# A minibinder at the surface of an octanoyltransferase

The target, an octanoyltransferase from Clostridiales Family XVII. Incertae Sedis: MPTAWTVDLGSMAYQPAWDLQRRVGQKVLDGEWPDVVLTVEHPPVYTVGRAAHGTLTNLLWDEDHLQAEGIEVFQVDRGGDITYHGPGQLVGYPILNLNRYGRDLHLYLRRLEDALIRALLVFGIEAGRMPPHTGVWVGNEKIAAIGVKASRWVTQHGFALNVDPNLAHFSGIIPCGIQDKGVTSMRRLLDRPVTLAEVRPVVLEKLAEVFSLTLTTKTLSELEMSAAG

The starting design, an 81-residue minibinder: MELKEIVKKLLKEVLKDPESPGRTKKAEDKLKEKFPDSDPYVMIDFDGYYYFRIKYKGEYYEIEYNPYTEDLILSKAPEKQ

Predicted structure:
């Protein structure tokens, strides 16, 4: 099975993590590095993608409210409109060269969903899909958001799994096309506390299974020191 | 305006079967064939919209297409994408 590196970025602001994705993507594209899976927890942030076309129509809270909650707003090159990241949400950025997996971004997205569905089942949560929407759902409530991009068949962005985020922060936004649907979390669905430290290794295990990968842990420092290999 | 109709016809045919294997590769291949100077990417967003980039008459355009509704938005893309 081919090797992929996993890197736990811990808590990291959105912009540095986005910059890192691009640098990692170049190394993966050039063949200097194997596939890399980044995991991260962001401080509270709303990211506004391409579907907003430069507007903030679906951002409901004003600047004073955002400041009171400590939420930053970023315009990003991701597809879709607005979404939320914050403490308690496990964000994964798999940087994969899809030439090794058949150059099929749709299949890649379905495999990410499958990995998360399998991981949630380990915790006793029965989750599924809700076409045409992406992501992972429990009933009419989204538990993981998935938006993906491939440039020259190397992936960017990925998934955000609601482990124990402040769900009230989702009240500051209305994503287009899901006004009659909600969000949930593992914490809300379980009778016990649940942490990123508990969930992350299970998610990584299921990603490895779905993509037939051997995972090797690297620190960010080790990643930057590595030659291709 | 004719560009939007050309792209919609092409994507409607390629993406009409949601279960077809390799459909994003096929869509990218068809767009590169029609617009050979392109530096394409593909995205899929929260609502199942597919995003593609093409170059046409020296300008980059972003295509947003939903294969379920056949809704298509064509806009000028930032060069640094």
């Amino acid at each position: 099975m081919p090797t992929a590196w996993t890197v736990d970025l811990g808590s990291m602001a959105y912009q540095p993590a986005w910059d890192l994705q691009r640098r990692v993507g170049q190394k993966v594209l050039d063949g200097e590095w194997p596939d890399v899976v980044l995991t991260v927890e962001h401080p509270p942030v709303y990211t506004v993608g391409r579907a907003a076309h430069g507007t903030l129509t679906n951002l409901l809270w004003d600047e004073d409210h955002l400041q009171a909650e400590g939420i930053e707003v970023f315009q990003v090159d991701r597809g879709g409109d607005i979404t939320y990241h914050g403490p308690g949400q496990l964000v994964g950025y798999p940087i994969l060269n899809l030439n090794r997996y058949g150059r099929d971004l749709h299949l890649y997205l379905r495999r990410l969903e499958d990995a998360l569905i399998r991981a949630l089942l380990v915790f006793g949560i029965e989750a599924g899909r809700m076409p045409p929407h992406t992501g992972v759902w429990v009933g009419n409530e989204k538990i993981a958001a998935i938006g993906v991009k491939a440039s020259r068949w190397v992936t960017q962005h990925g998934f955000a799994l609601n482990v124990d985020p402040n769900l009230a922060h989702f009240s500051g936004i209305i994503p287009c096309g899901i006004q009659d649907k909600g969000v949930t979390s593992m914490r809300r669905l379980l009778d016990r506390p649940v942490t990123l430290a508990e969930v992350r290794p299970v998610v990584l295990e299921k990603l490895a299974e779905v993509f037939s990968l051997t995972l090797t842990t690297k620190t960010l420092s080790e990643l930057e020191m590595s030659a291709a290999g | 305006m004719e560009l939007k109709e050309i792209v919609k016809k092409l994507l409607k045919e390629v993406l009409k079967d949601p279960e077809s294997p390799g459909r994003t590769k096929k869509a990218e291949d068809k767009l590169k064939e029609k617009f050979p100077d392109s530096d394409p990417y593909v995205m899929i967003d929260f609502d199942g919209y597919y995003y593609f980039r093409i170059k046409y008459k020296g300008e980059y355009y972003e295509i947003e297409y939903n294969p379920y509704t056949e809704d298509l938005i064509l806009s000028k893309a930032p060069e640094k994408q």

In the starting model, the binder's strand 1 paired with a target strand, with backbone hydrogen bonds joining binder V42 to target A150 and binder I44 to target V148. The binder's helix 2 lay against target L105 and W153, while its sheet faced target R50, H53 and the loop containing G79 and G80. Binder loops reached target P132, H133 and T134.

All structures and changes in binding described here came from a computer model's assessment of each interface, and none was measured. Each variant was made from the best design so far, called the reference, and compared with it.

## The loops facing target P132 to T134

Following F46G, the binder was predicted to hold the target less tightly. F46, in the loop after strand 1, had rested against target R78, G80, T83 and I146. Glycine kept the backbone pairing with target T134 but gave up the ring's contacts, and binder D47 lost its hydrogen bond to target H133. The lost packing and a looser loop probably both mattered, and the swap was dropped.

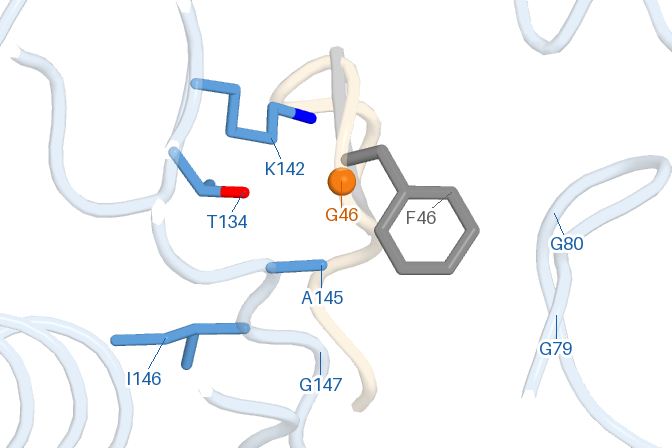
F46G is shown near target G80, T134 and I146, with the old side chain in gray, the new residue in orange and target residues in blue. Throughout, dashed lines are the polar contacts of just the one model drawn; the text follows the consensus of the predictions, so the two can differ.

With Y68V, predicted binding was greatly diminished. The tyrosine, in a binder loop, had lain against target P132, whereas valine made no lasting contact. The bond from binder D47 to target H133 also disappeared. Aromatic rings stack well against proline, and valine was probably too short to substitute. Y68 stayed.

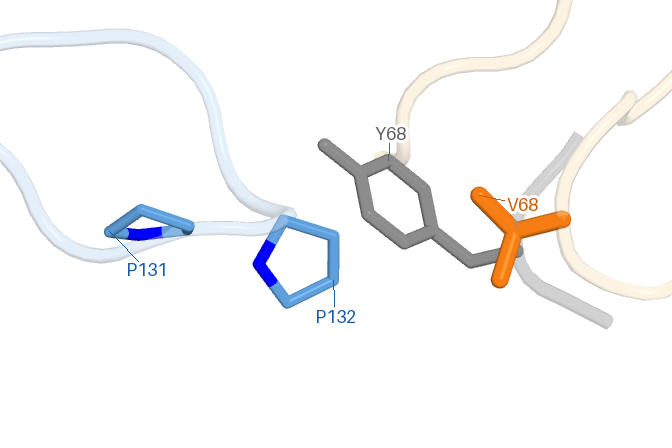
Y68V is shown beside target P131 and P132.

The M43E/F46E variant, set against the reference, was a weaker binder in the prediction. On strand 1, M43 had touched target R78, G79 and K149. E43 formed a salt bridge with K149 and a hydrogen bond to target S151, but sat near the negative charge of target D77. Binder E46 bonded to the backbone of target V148 and lay against G79, L109 and G147, a poor environment for a charge. The whole binder also changed its pose, so neither swap could be blamed alone, and neither was kept.

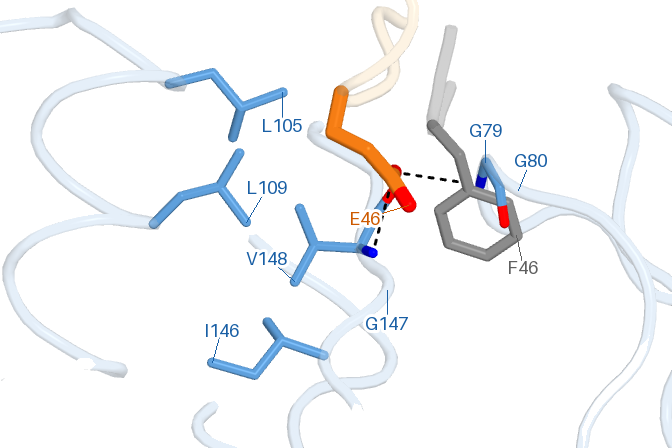
F46E is shown among target G79, L109, G147 and V148, with the old binder laid onto the new pose.

As far as predicted binding went, F46G/D47N was beneficial. G46 again retained only its backbone link to target T134. Binder N47 kept the hydrogen bond that aspartate had made to target H133, added one to the backbone of C176 and nestled against I178. Because F46G alone had hurt, D47N made the difference in this glycine background, perhaps because an amide can donate hydrogen bonds as well as accept them. Whether asparagine needed the neighbouring glycine was not tested. Both swaps entered the reference.

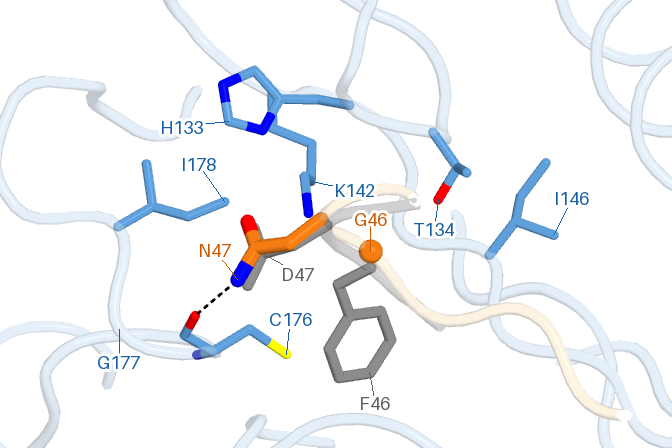
F46G/D47N is shown with target H133, T134, C176 and I178.

## Helix 2, the loop before it and the sheet's acidic residues

After E28L, the binder was expected to bind about as tightly as the reference. On helix 2, E28 had both touched target W153 and hydrogen-bonded to it, while leucine kept only the packing. A nonpolar contact with the indole ring apparently served about as well. The reference kept E28.

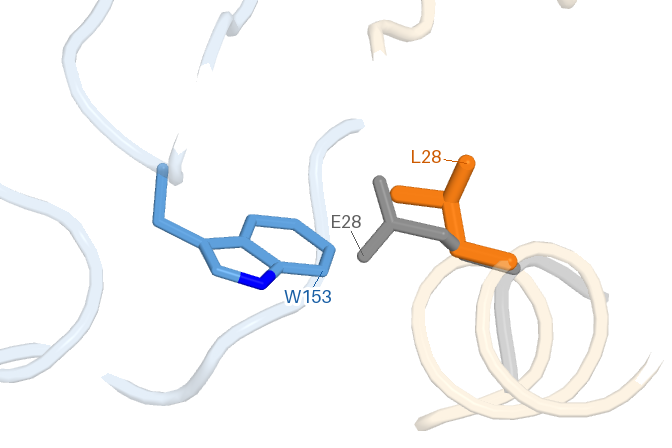
E28L is shown against target W153.

D45A/E62L sharply reduced computed binding. On strand 1, D45 had hydrogen-bonded to the backbone of target G80 and, through its own backbone, to T134, whereas alanine merely touched G79. On strand 3, leucine gave up E62's salt bridge with target R50. Binder N47 also lost its hold on target C176 and I178, and binder Y51 its bond to G80. A polar network seemed to have unravelled, although each swap's share was unknown. Both were discarded.

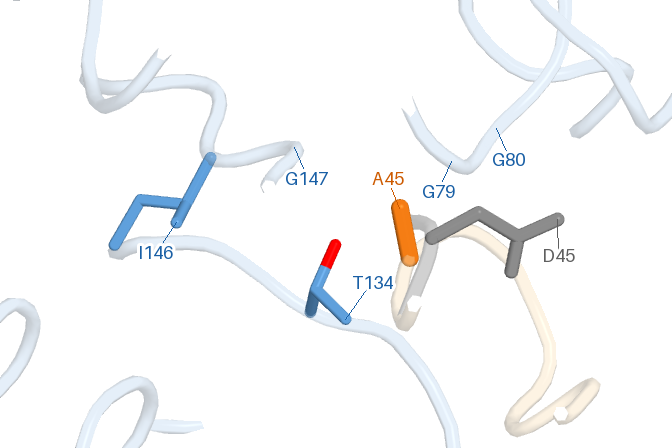
D45A is shown near target G79, G80 and T134.

Compared with the reference, the S20A variant was a stronger predicted binder. Neither serine nor alanine at this loop position made a steady target contact, but neighbouring binder E19 now settled against target H106. Alanine may have shifted the loop's preferred shape, though the contacts did not establish that. S20A was carried forward.

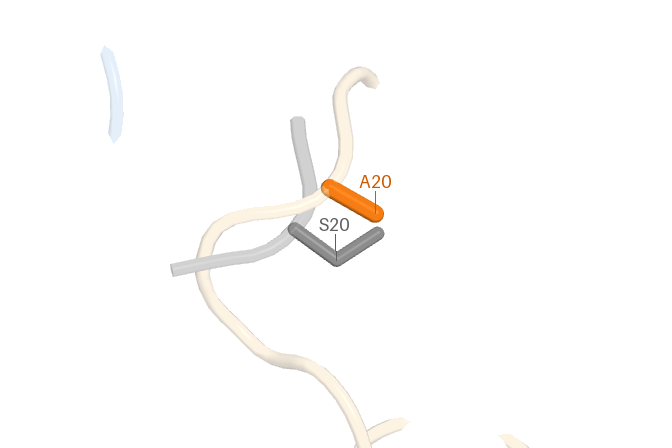
S20A is shown with no target residue close enough to be drawn.

For modelled binding, E19W/E62F was highly detrimental. Binder E19 had made a hydrogen bond to target H106 and a salt bridge with R110, and tryptophan only grazed them. Binder F62 still lay against target R50 but could not pair with its charge. New bonds from binder P18 and R23 to target H106 did not compensate. Removing the acidic partners of these arginines was a plausible cause, and the pair was rejected.

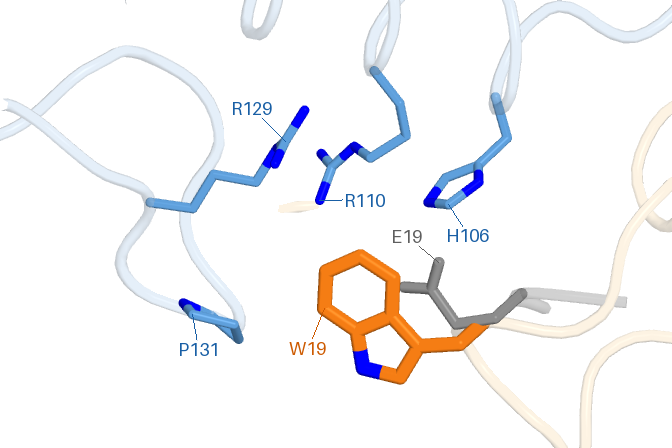
E19W is shown with target H106, R110 and P131.

## Strand 1 and its flanking loops

Following N47T, the binder was predicted to bind far less tightly. Threonine touched target C176 but lost asparagine's hydrogen bonds to H133 and the C176 backbone, along with the contact to I178. Polarity alone appeared insufficient: this loop position probably needed the reach and geometry of the amide. N47 stayed.

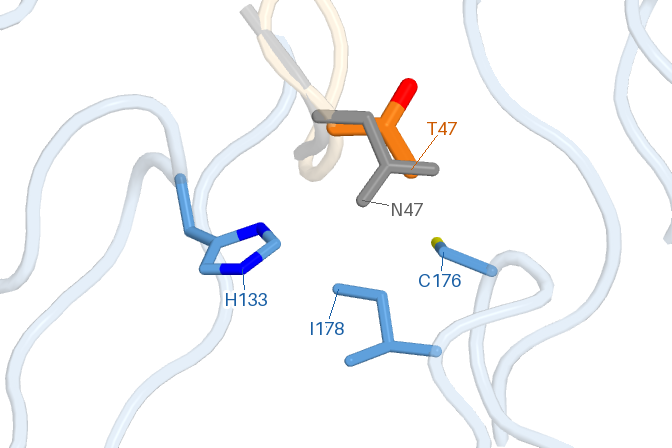
N47T is shown with target H133, C176 and I178.

The swap I44V diminished predicted binding. On strand 1, isoleucine had fitted against target L105, H106 and L109. Valine, one carbon smaller, preserved the backbone pairing with target V148 and still met the leucines, but no longer reached H106. Binder E19 also stopped resting against that histidine. The patch seemed better filled by isoleucine, which was retained.

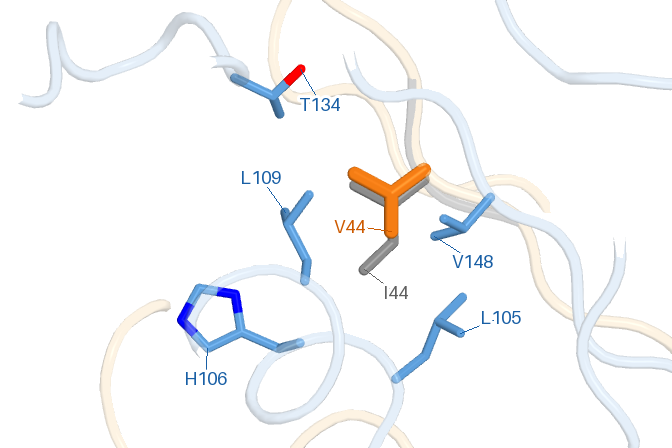
I44V is shown among target L105, H106, L109 and V148.

The Y41F/E64D variant was a much weaker binder than the reference in the model. In the loop before strand 1, F41 lay against target K149 and S151 as tyrosine had. On strand 3, the shorter D64 lost glutamate's hydrogen bond to target H53, and binder Y51 lost its bond to target G80. The contacts cast more suspicion on E64D, but neither swap was tested alone, and neither was kept.

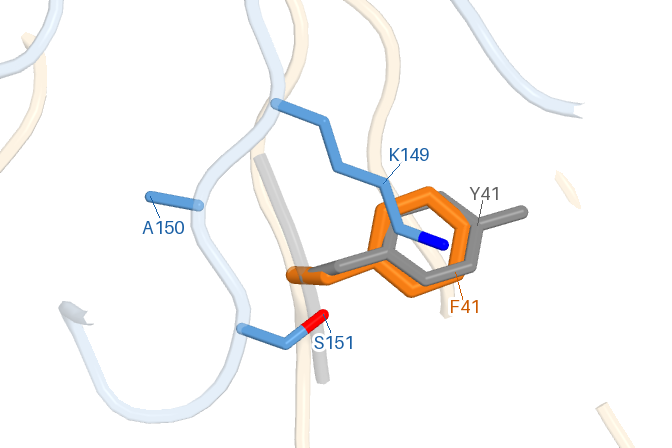
Y41F is shown beside target K149, A150 and S151.

## The sheet face and the rim of the interface

As for predicted binding, E28Q/Y51K was strongly detrimental. In the reference, binder E28 had bonded to target W153, while Y51 on strand 2 had covered target G79 and bonded to the G80 backbone. The variant could not be placed reliably, so there were no new contacts to interpret. Lysine would lack the ring and bring a positive charge near target R50, but that explanation remained conjecture. The reference was unchanged.

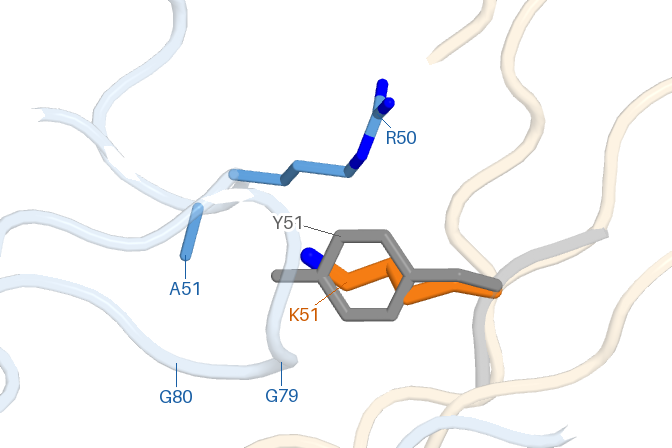
Y51K is shown with target R50, G79 and G80.

After Y51L/Y68E, the binder was expected to hold the target much less tightly. The swaps removed the rings that had met target G79 and P132, and again no trustworthy arrangement of the complex emerged. The result agreed with the earlier cost of replacing binder Y68, without separating the two swaps. Both tyrosines stayed.

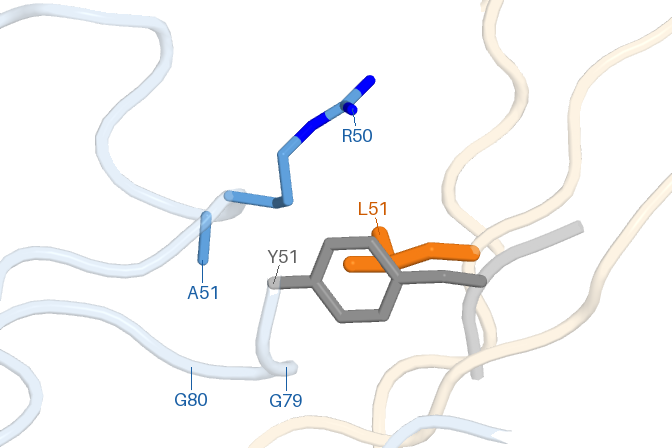
Y51L is shown near target R50, G79 and G80.

A77S left computed binding essentially unaffected. In the binder's C-terminal loop, alanine had only brushed target R50, and serine made no persistent contact. Binder E79 gained a salt bridge with R50 but also approached the like charge of target D77, while binder Q81 lost a bond to target S151. These shifts may have offset one another. The swap was not adopted.

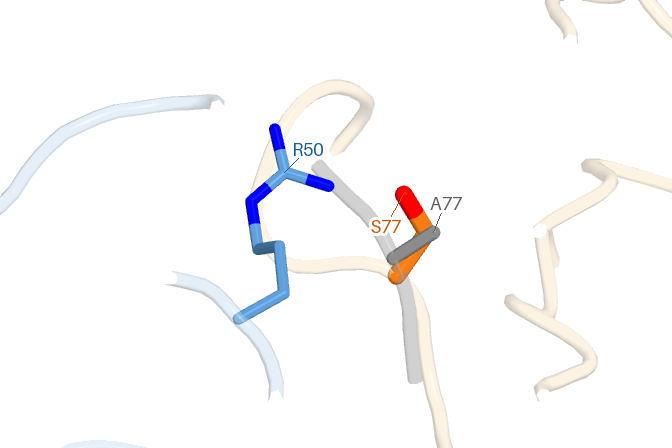
A77S is shown near target R50.

Set against the reference, E28R/V42F was a far weaker predicted binder. Binder R28 still touched target W153 but lost the hydrogen bond. On strand 1, F42 kept valine's contacts with target L105 and W153 and its backbone pairing with A150, and added packing against A150. These contacts did not explain so large a loss. Crowding by the ring or repulsion between the new arginine and target R103 was possible, and both swaps were dropped.

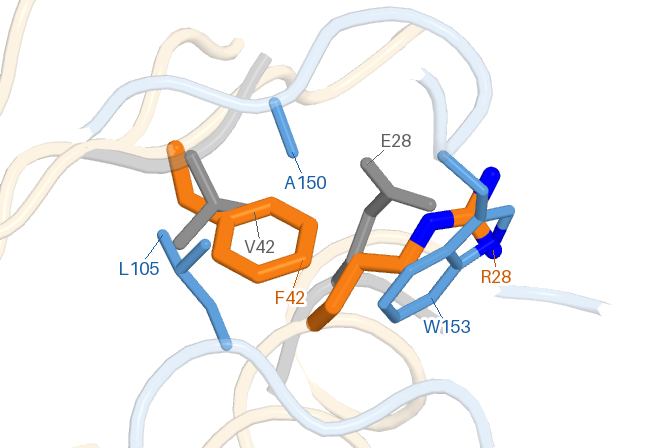
E28R/V42F is shown with target L105, A150 and W153.

In terms of modelled binding, Y51A was very harmful. Alanine lost both the contact with target G79 and the hydrogen bond to the G80 backbone, and farther away binder E19 lost its salt bridge with target R110. Glycines leave their backbone exposed, which probably suited a flat ring tipped with a hydroxyl. This single swap isolated the importance of Y51, which was retained.

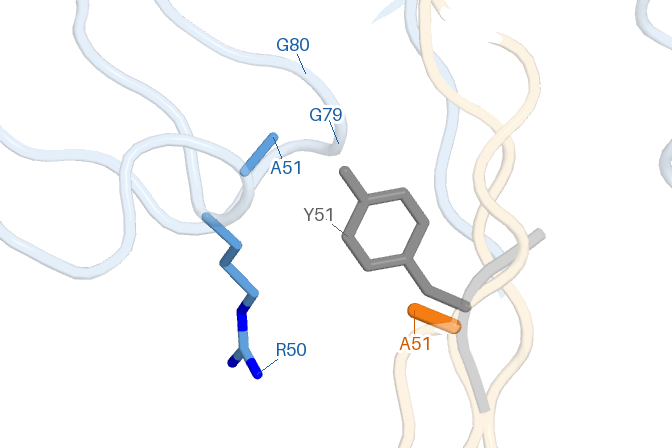
Y51A is shown with target R50, A51, G79 and G80.

Following N47D/A77S, the binder was predicted to bind far less tightly. The model found no dependable placement, so the fate of binder N47's contacts with target H133, C176 and I178 could not be read. Since A77S alone had been neutral, N47D was the likely cause, matching the earlier advantage of asparagine over aspartate beside binder G46. Neither swap was kept.

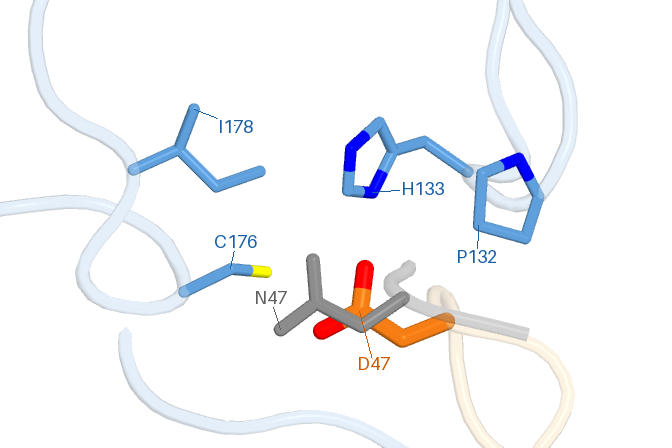
N47D is shown with target H133, C176 and I178.

With E64V, predicted binding was greatly diminished. Glutamate on strand 3 had hydrogen-bonded to target H53, whereas valine found no steady partner. Together with the variant containing E64D, this suggested that the position needed a polar side chain long enough to reach the histidine. E64 stayed.

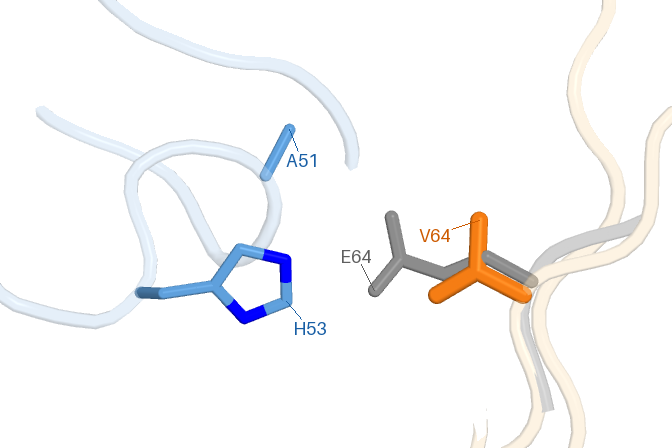
E64V is shown beside target A51 and H53.

## The whole interface

The best design carried S20A/F46G/D47N. It was predicted to bind far better than the starting design, and its interface was modelled with confidence.

Its sequence: MELKEIVKKLLKEVLKDPEAPGRTKKAEDKLKEKFPDSDPYVMIDGNGYYYFRIKYKGEYYEIEYNPYTEDLILSKAPEKQ

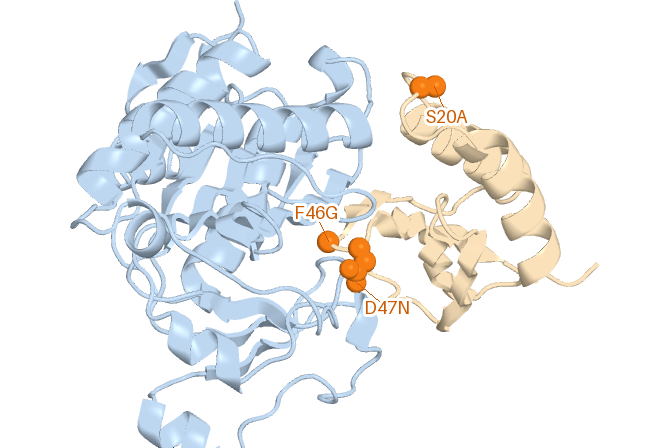
The final complex is shown with the target in pale blue, the binder in pale orange and the side chains that differ from the start as orange spheres.

The predictions favored a binder that paired strand 1 with target V148 and A150 and filled the patch at target L105, H106 and L109 with isoleucine at position 44. In the following loop they favored asparagine at 47, reaching target H133, C176 and I178, and glycine at 46 did well only in its company. They also favored tyrosines at 51 and 68, against target G79 and G80 and against P132 respectively, and a long polar glutamate at 64 for target H53. Alanine at 20 helped, apparently indirectly.

Acidic side chains appeared preferable at binder positions 19 and 62, opposite target R110 and R50, and at 45, beside target G80, although that evidence came only from paired swaps. Position 28 tolerated leucine, and position 77 serine. The changes to avoid, by these predictions, were stripping the rings from 51 or 68, shortening 44 or 64, replacing the amide at 47, and trading the acidic partners of the target's arginines for hydrophobic bulk.